The target is putidaredoxin, a small bacterial iron-sulfur protein that carries electrons between enzymes. The site is a patch of short helices and loops where charged residues surround a few hydrophobic ones.

Target sequence: MSQEIILHYKSADGTIRTVDARVGDSVMDTAVQNDVDEVVAECGGSLICATCHVYLDESTAALFAEPDDMELEMLEGVAAERRENSRLSCQLIIKPELAGHTIETPERQ

The binder is a nanobody, starting from this sequence: EVQLVESGGGLVQTGDSLRLSCAASGSNLSNYATAWFRQAPGKQRELVARVLRRGSLSYADFAKVRFTISRDTAKQTVYLQMSSLRPEDTAVYYCAVVEYYDDYWGQGTQVTVSS

Residues are numbered sequentially along each chain, without an antibody numbering scheme. Every structure here is predicted and every outcome is a computed interface score, none of it confirmed by experiment.

At the outset, the binder's framework residues Phe37 and Leu47 cover the target helix around Ala62, CDR2 reaches target Glu58, Ala61 and Glu66, and CDR3 lies along target Leu63 to Ala65 and reaches Lys95. Each round makes replacements in the binder and compares the result with the reference, the best design so far.

Q: What happens when CDR3 takes two replacements, tyrosine 100 to phenylalanine and aspartate 103 to proline?

A: The variant is far inferior by the score. In the reference, Tyr100 rests against target Ala65 and Asp103 forms a salt bridge with target Lys95. The variant cannot be placed reliably on the target. Proline removes a charge and constrains the backbone, while phenylalanine drops a hydroxyl, and this round cannot divide the blame.

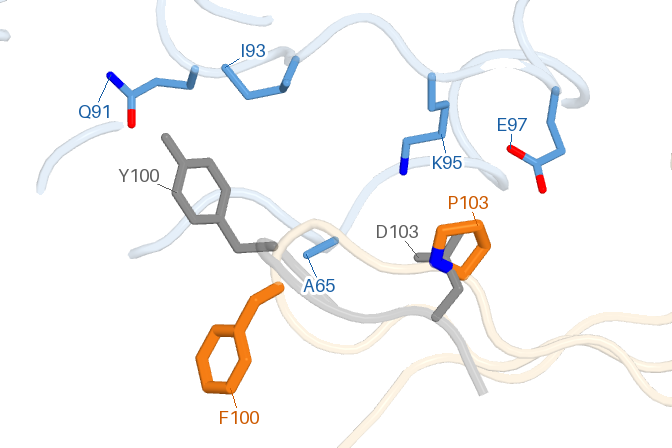
Tyrosine 100 to phenylalanine and aspartate 103 to proline near target Ala65 and Lys95, with old side chains gray, new ones orange and target residues blue. Dashes in these pictures mark polar contacts in a single prediction; the discussion ignores those that don't recur across predictions.

Q: How does CDR2 respond to arginine 50 to asparagine with leucine 52 to isoleucine?

A: By the score, this pair is far inferior. Binder Arg50 hydrogen-bonds to the backbone of target Ala61 and lies against Ala62, while binder Leu52 leans on target Glu66. No dependable arrangement emerges after the change. Asparagine may be too short to reach that backbone, though isoleucine's different branching could also matter.

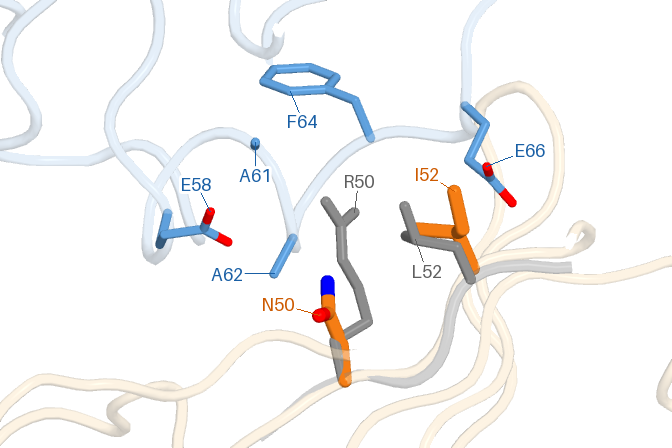
Arginine 50 to asparagine and leucine 52 to isoleucine, overlaid on the reference pose near target Ala61, Ala62 and Glu66.

Q: What about aspartate 103 to tyrosine, alone in CDR3?

A: The score marks it as far inferior, and the complex becomes uncertain. Tyrosine is bulky and neutral, so it cannot keep the salt bridge with target Lys95. Both replacements tried at this position remove the negative charge, which suggests that this pairing helps anchor the binder.

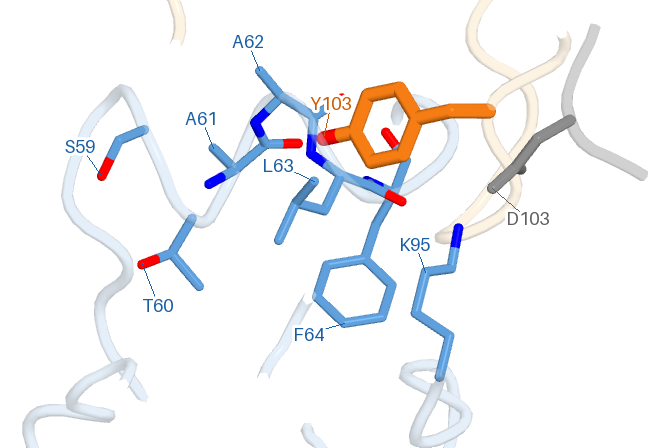
Aspartate 103 to tyrosine, overlaid on the reference pose near target Leu63, Phe64 and Lys95.

Q: Where does serine 58 to threonine, in CDR2, leave the design?

A: It is superior by the score and becomes the reference. The binder's serine hydrogen-bonds to target Glu58, whereas threonine nestles against that residue. Its extra methyl group plausibly gives a closer fit while the side chain stays polar.

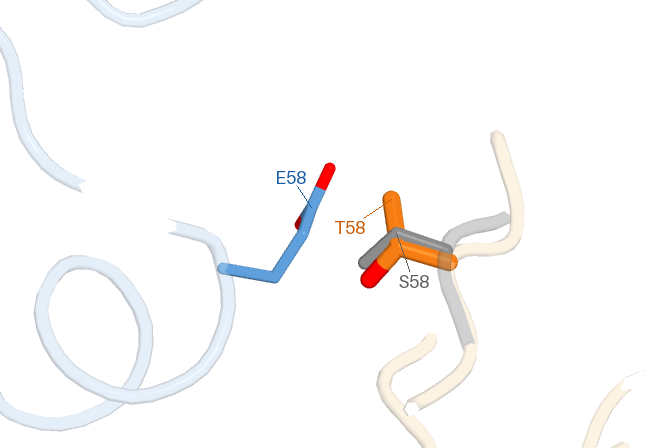
Serine 58 to threonine beside target Glu58.

Q: And threonine 58 to alanine, at the same position?

A: Alanine is far inferior by the score. Threonine's contact with target Glu58 gives way to a complex that cannot be modelled with confidence. Serine and threonine both offer a hydroxyl and more reach than alanine, and either feature may be what this spot needs. Thr58 stays.

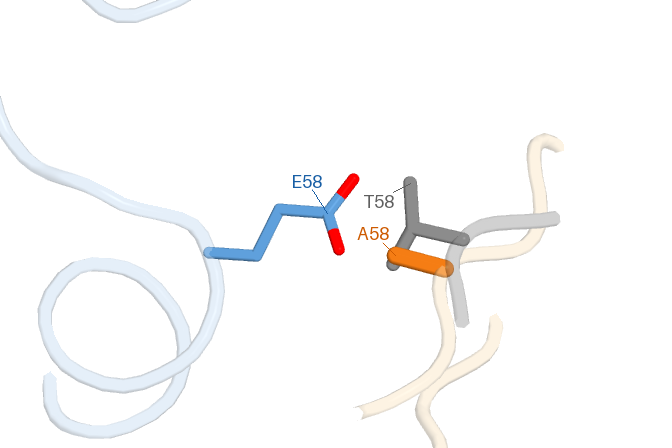
Threonine 58 to alanine beside target Glu58.

Q: What comes of leucine 52 to isoleucine in CDR2 with glutamate 99 to proline in CDR3?

A: The result is far inferior by the score. In the reference, binder Leu52 meets target Glu66, and binder Glu99 only grazes target Ala65. The variant finds no convincing placement. Proline could distort CDR3, but isoleucine has now appeared in two unfavorable pairs, so neither is cleared.

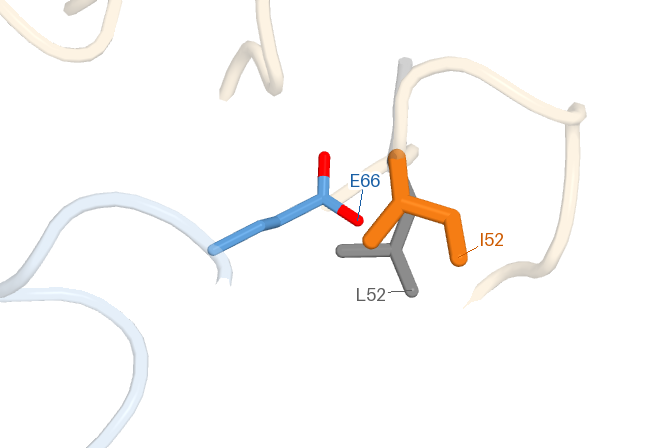
Leucine 52 to isoleucine, overlaid on the reference pose beside target Glu66.

Q: How does CDR3 fare with valine 98 to isoleucine and tyrosine 100 to lysine?

A: The score rates this pair superior, and both replacements enter the reference. Binder Val98 touches target Leu63 and Phe64, while the larger Ile98 settles on Phe64. At binder position 100, tyrosine's contact with target Ala65 gives way to a hydrogen bond from lysine to target Gln91. A hydrophobic group against an aromatic ring and an amine near an amide both make chemical sense, but their shares of the gain are unknown.

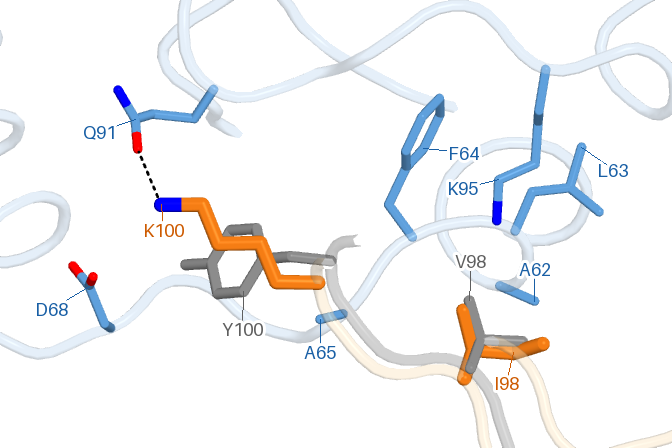
Valine 98 to isoleucine and tyrosine 100 to lysine near target Leu63, Phe64, Ala65 and Gln91.

Q: What follows from arginine 50 to phenylalanine and leucine 52 to arginine, both in CDR2?

A: This design is far inferior by the score. The reference's contacts with target Ala61, Ala62 and Glu66 yield to an unsettled prediction. Phenylalanine cannot donate Arg50's hydrogen bond, and an arginine two positions along evidently does not compensate. Arg50 looks important, although it has not been replaced alone.

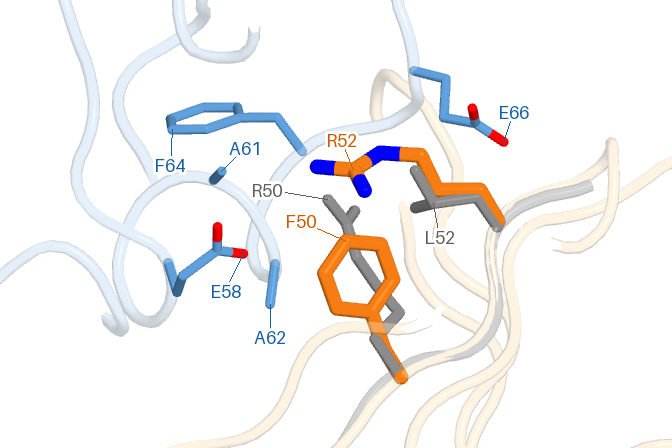
Arginine 50 to phenylalanine and leucine 52 to arginine, overlaid on the reference pose near target Ala61, Ala62 and Glu66.

Q: What does arginine 53 to asparagine do in CDR2?

A: It proves superior by the score and is carried forward. Binder Arg53 holds target Glu66 through a salt bridge, close contact and a backbone hydrogen bond, and also bonds to the backbone of target Pro67. Asn53 makes no lasting contact.

Elsewhere, binder Ala33, Phe37 and Leu47 let go of target Glu66, Ala62 and Ser59, respectively. Binder Phe37 and Arg45 now meet target Glu97, the arginine through a salt bridge. Releasing one grip seems to let the nanobody shift and engage its framework more favorably.

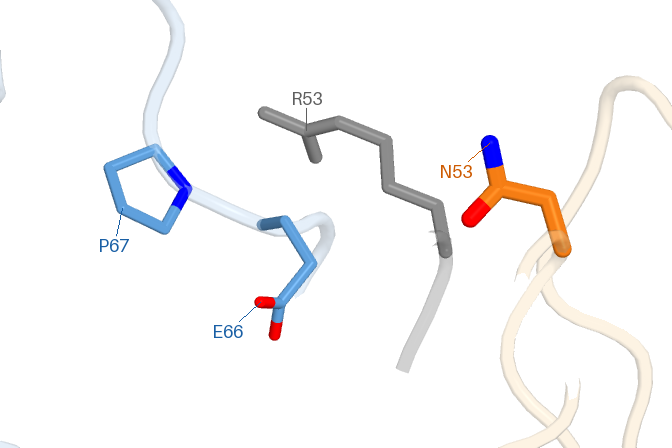
Arginine 53 to asparagine near target Glu66 and Pro67.

Q: What is the effect of isoleucine 98 to threonine with glutamate 99 to tyrosine, in CDR3?

A: The score puts the pair far below the reference. There, binder Ile98 sits against target Phe64, and binder Glu99 brushes target Ala65 and Lys95. The variant's position is unresolved. A smaller, polar threonine probably suits the aromatic ring poorly, though the bulky tyrosine may contribute.

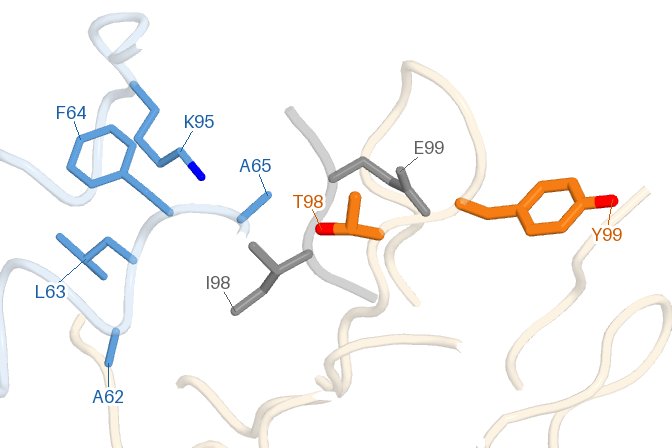
Isoleucine 98 to threonine and glutamate 99 to tyrosine, overlaid on the reference pose near target Phe64, Ala65 and Lys95.

Q: Suppose we combine leucine 52 to serine in CDR2 with aspartate 102 to glutamate in CDR3?

A: The combination is superior by the score and becomes the reference. Ser52 only skims target Glu66, where leucine rested against it, and neither acid at binder position 102 makes a steady contact. Binder Gln44 gains a hydrogen bond to the backbone of target Ala99. Meanwhile, binder Arg54 loses a salt bridge with target Glu66, and binder Tyr101 leaves target Ile93. Another shift toward the framework may explain the gain, but neither replacement can claim it alone.

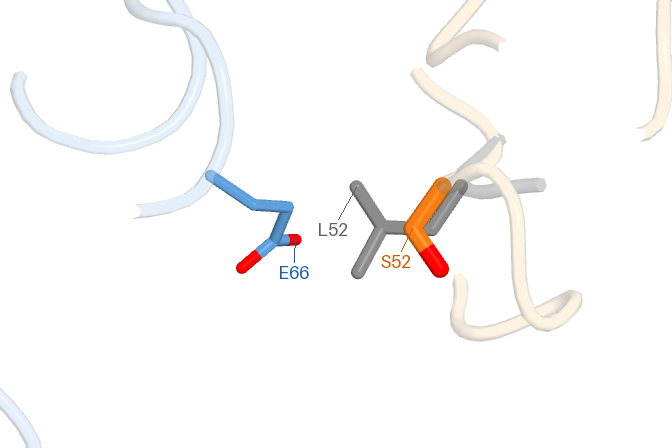
Leucine 52 to serine beside target Glu66.

Q: How about asparagine 28 to aspartate in CDR1 with glutamate 99 to aspartate in CDR3?

A: The score is about level, so the reference stands. Binder position 28 has no steady contact in either form. Binder Asp99 grazes target Ala65, as glutamate does, and also Lys95. Binder Gln44 loses its packing against target Ala99, at no evident net cost.

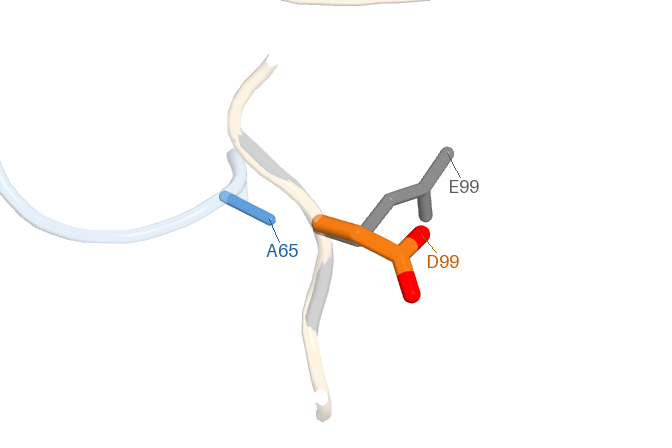
Glutamate 99 to aspartate near target Ala65.

Q: What does glutamate 99 to aspartate do by itself?

A: It is roughly equal by the score and is not kept. Both acids make only glancing contact with target Ala65, so the length of this binder side chain appears to matter little.

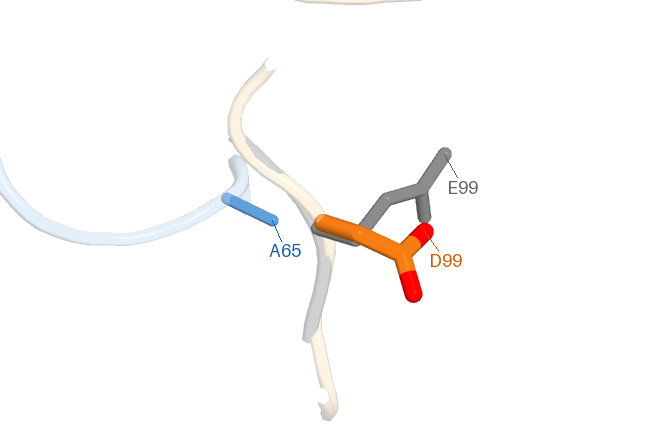
Glutamate 99 to aspartate, as a single replacement, near target Ala65.

Q: What happens with asparagine 28 to aspartate in CDR1 and leucine 57 to threonine in CDR2?

A: The score hardly moves, and the reference is unchanged. Binder position 28 again stays clear of the target, while Thr57 gives up leucine's faint touch on target Glu58. Both positions seem peripheral.

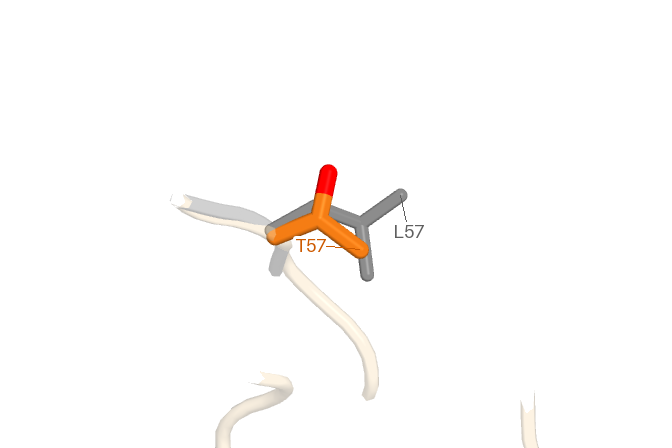
Leucine 57 to threonine, with no target residue close enough to draw.

Q: And glutamate 99 to proline on its own, in CDR3?

A: By the score, it is far inferior. Proline grazes target Ala65 just as glutamate does. Binder Arg50 gains a hydrogen bond to the backbone of target Ala61, while binder Gln44 loses one to that of target Ala99. These contacts hardly explain so large a drop. Since aspartate is tolerated, proline's rigid backbone or the missing charge may be responsible.

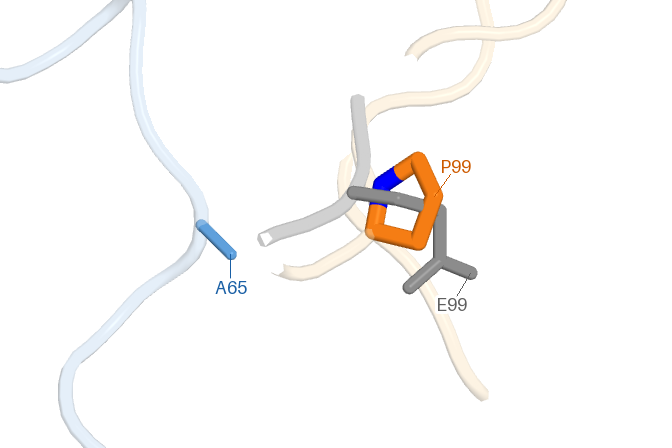
Glutamate 99 to proline near target Ala65.

Q: What does threonine 34 to methionine bring to CDR1?

A: The two designs are about even by the score, so threonine stays. Neither side chain makes a steady contact with the target, which fits the lack of effect.

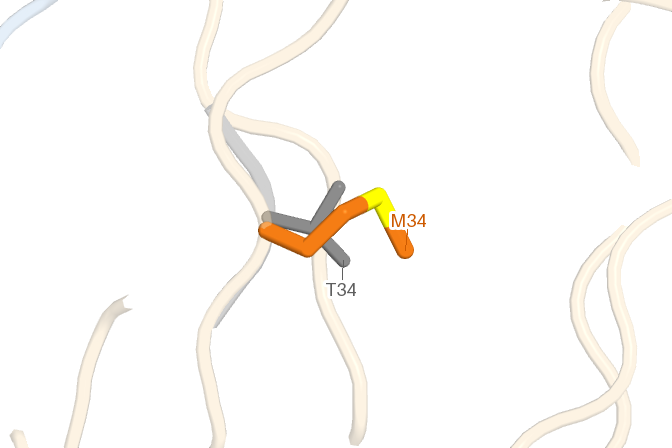
Threonine 34 to methionine, with no target residue close enough to draw.

The best design overall carries Ser52, Asn53, Thr58, Ile98, Lys100 and Glu102. It is far superior to the start by the score, although its predicted interface is only moderately confident.

Final sequence: EVQLVESGGGLVQTGDSLRLSCAASGSNLSNYATAWFRQAPGKQRELVARVSNRGSLTYADFAKVRFTISRDTAKQTVYLQMSSLRPEDTAVYYCAVIEKYEDYWGQGTQVTVSS

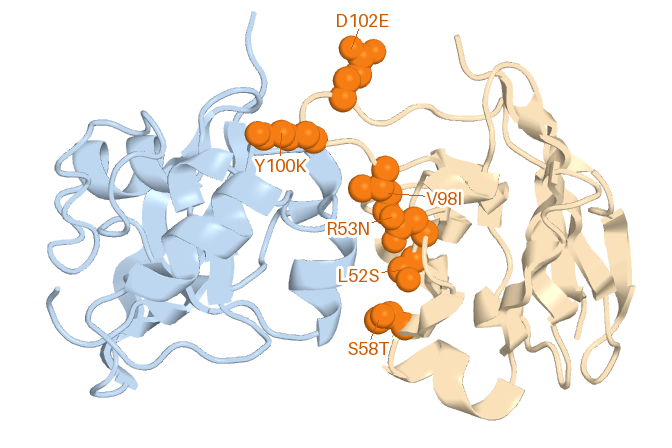
The final complex, with the target pale blue, the binder pale orange and side chains that differ from the start as orange spheres.

Against this target, the predictions favor a small hydrophobic center ringed by complementary charges. At the center, binder Phe37 meets target Leu63, and binder position 98 offers a branched hydrophobic side chain to target Phe64. Binder Thr58 supplies a compact polar group against target Glu58 and Ala62.

Around these, binder Arg50 bonds to the backbone of target Ala62 and Phe64 and pairs with Glu66. Binder Lys100 pairs with target Asp68 and bonds to Gln91. Binder Asp103 pairs with target Lys95, despite the nearby like charge of target Glu97. The framework surrounds that glutamate with Phe37, Trp105 and a salt bridge from Arg45, while Gln44 bonds to the backbone of target Glu97 and Ala99.

The predictions disfavor alanine at binder position 58, proline at 99 and loss of the acid at 103. With less certainty, because the replacements come in pairs, they also disfavor removing Arg50 or making position 98 polar. At 53, and possibly 52, they prefer a smaller polar side chain that lets go of target Glu66.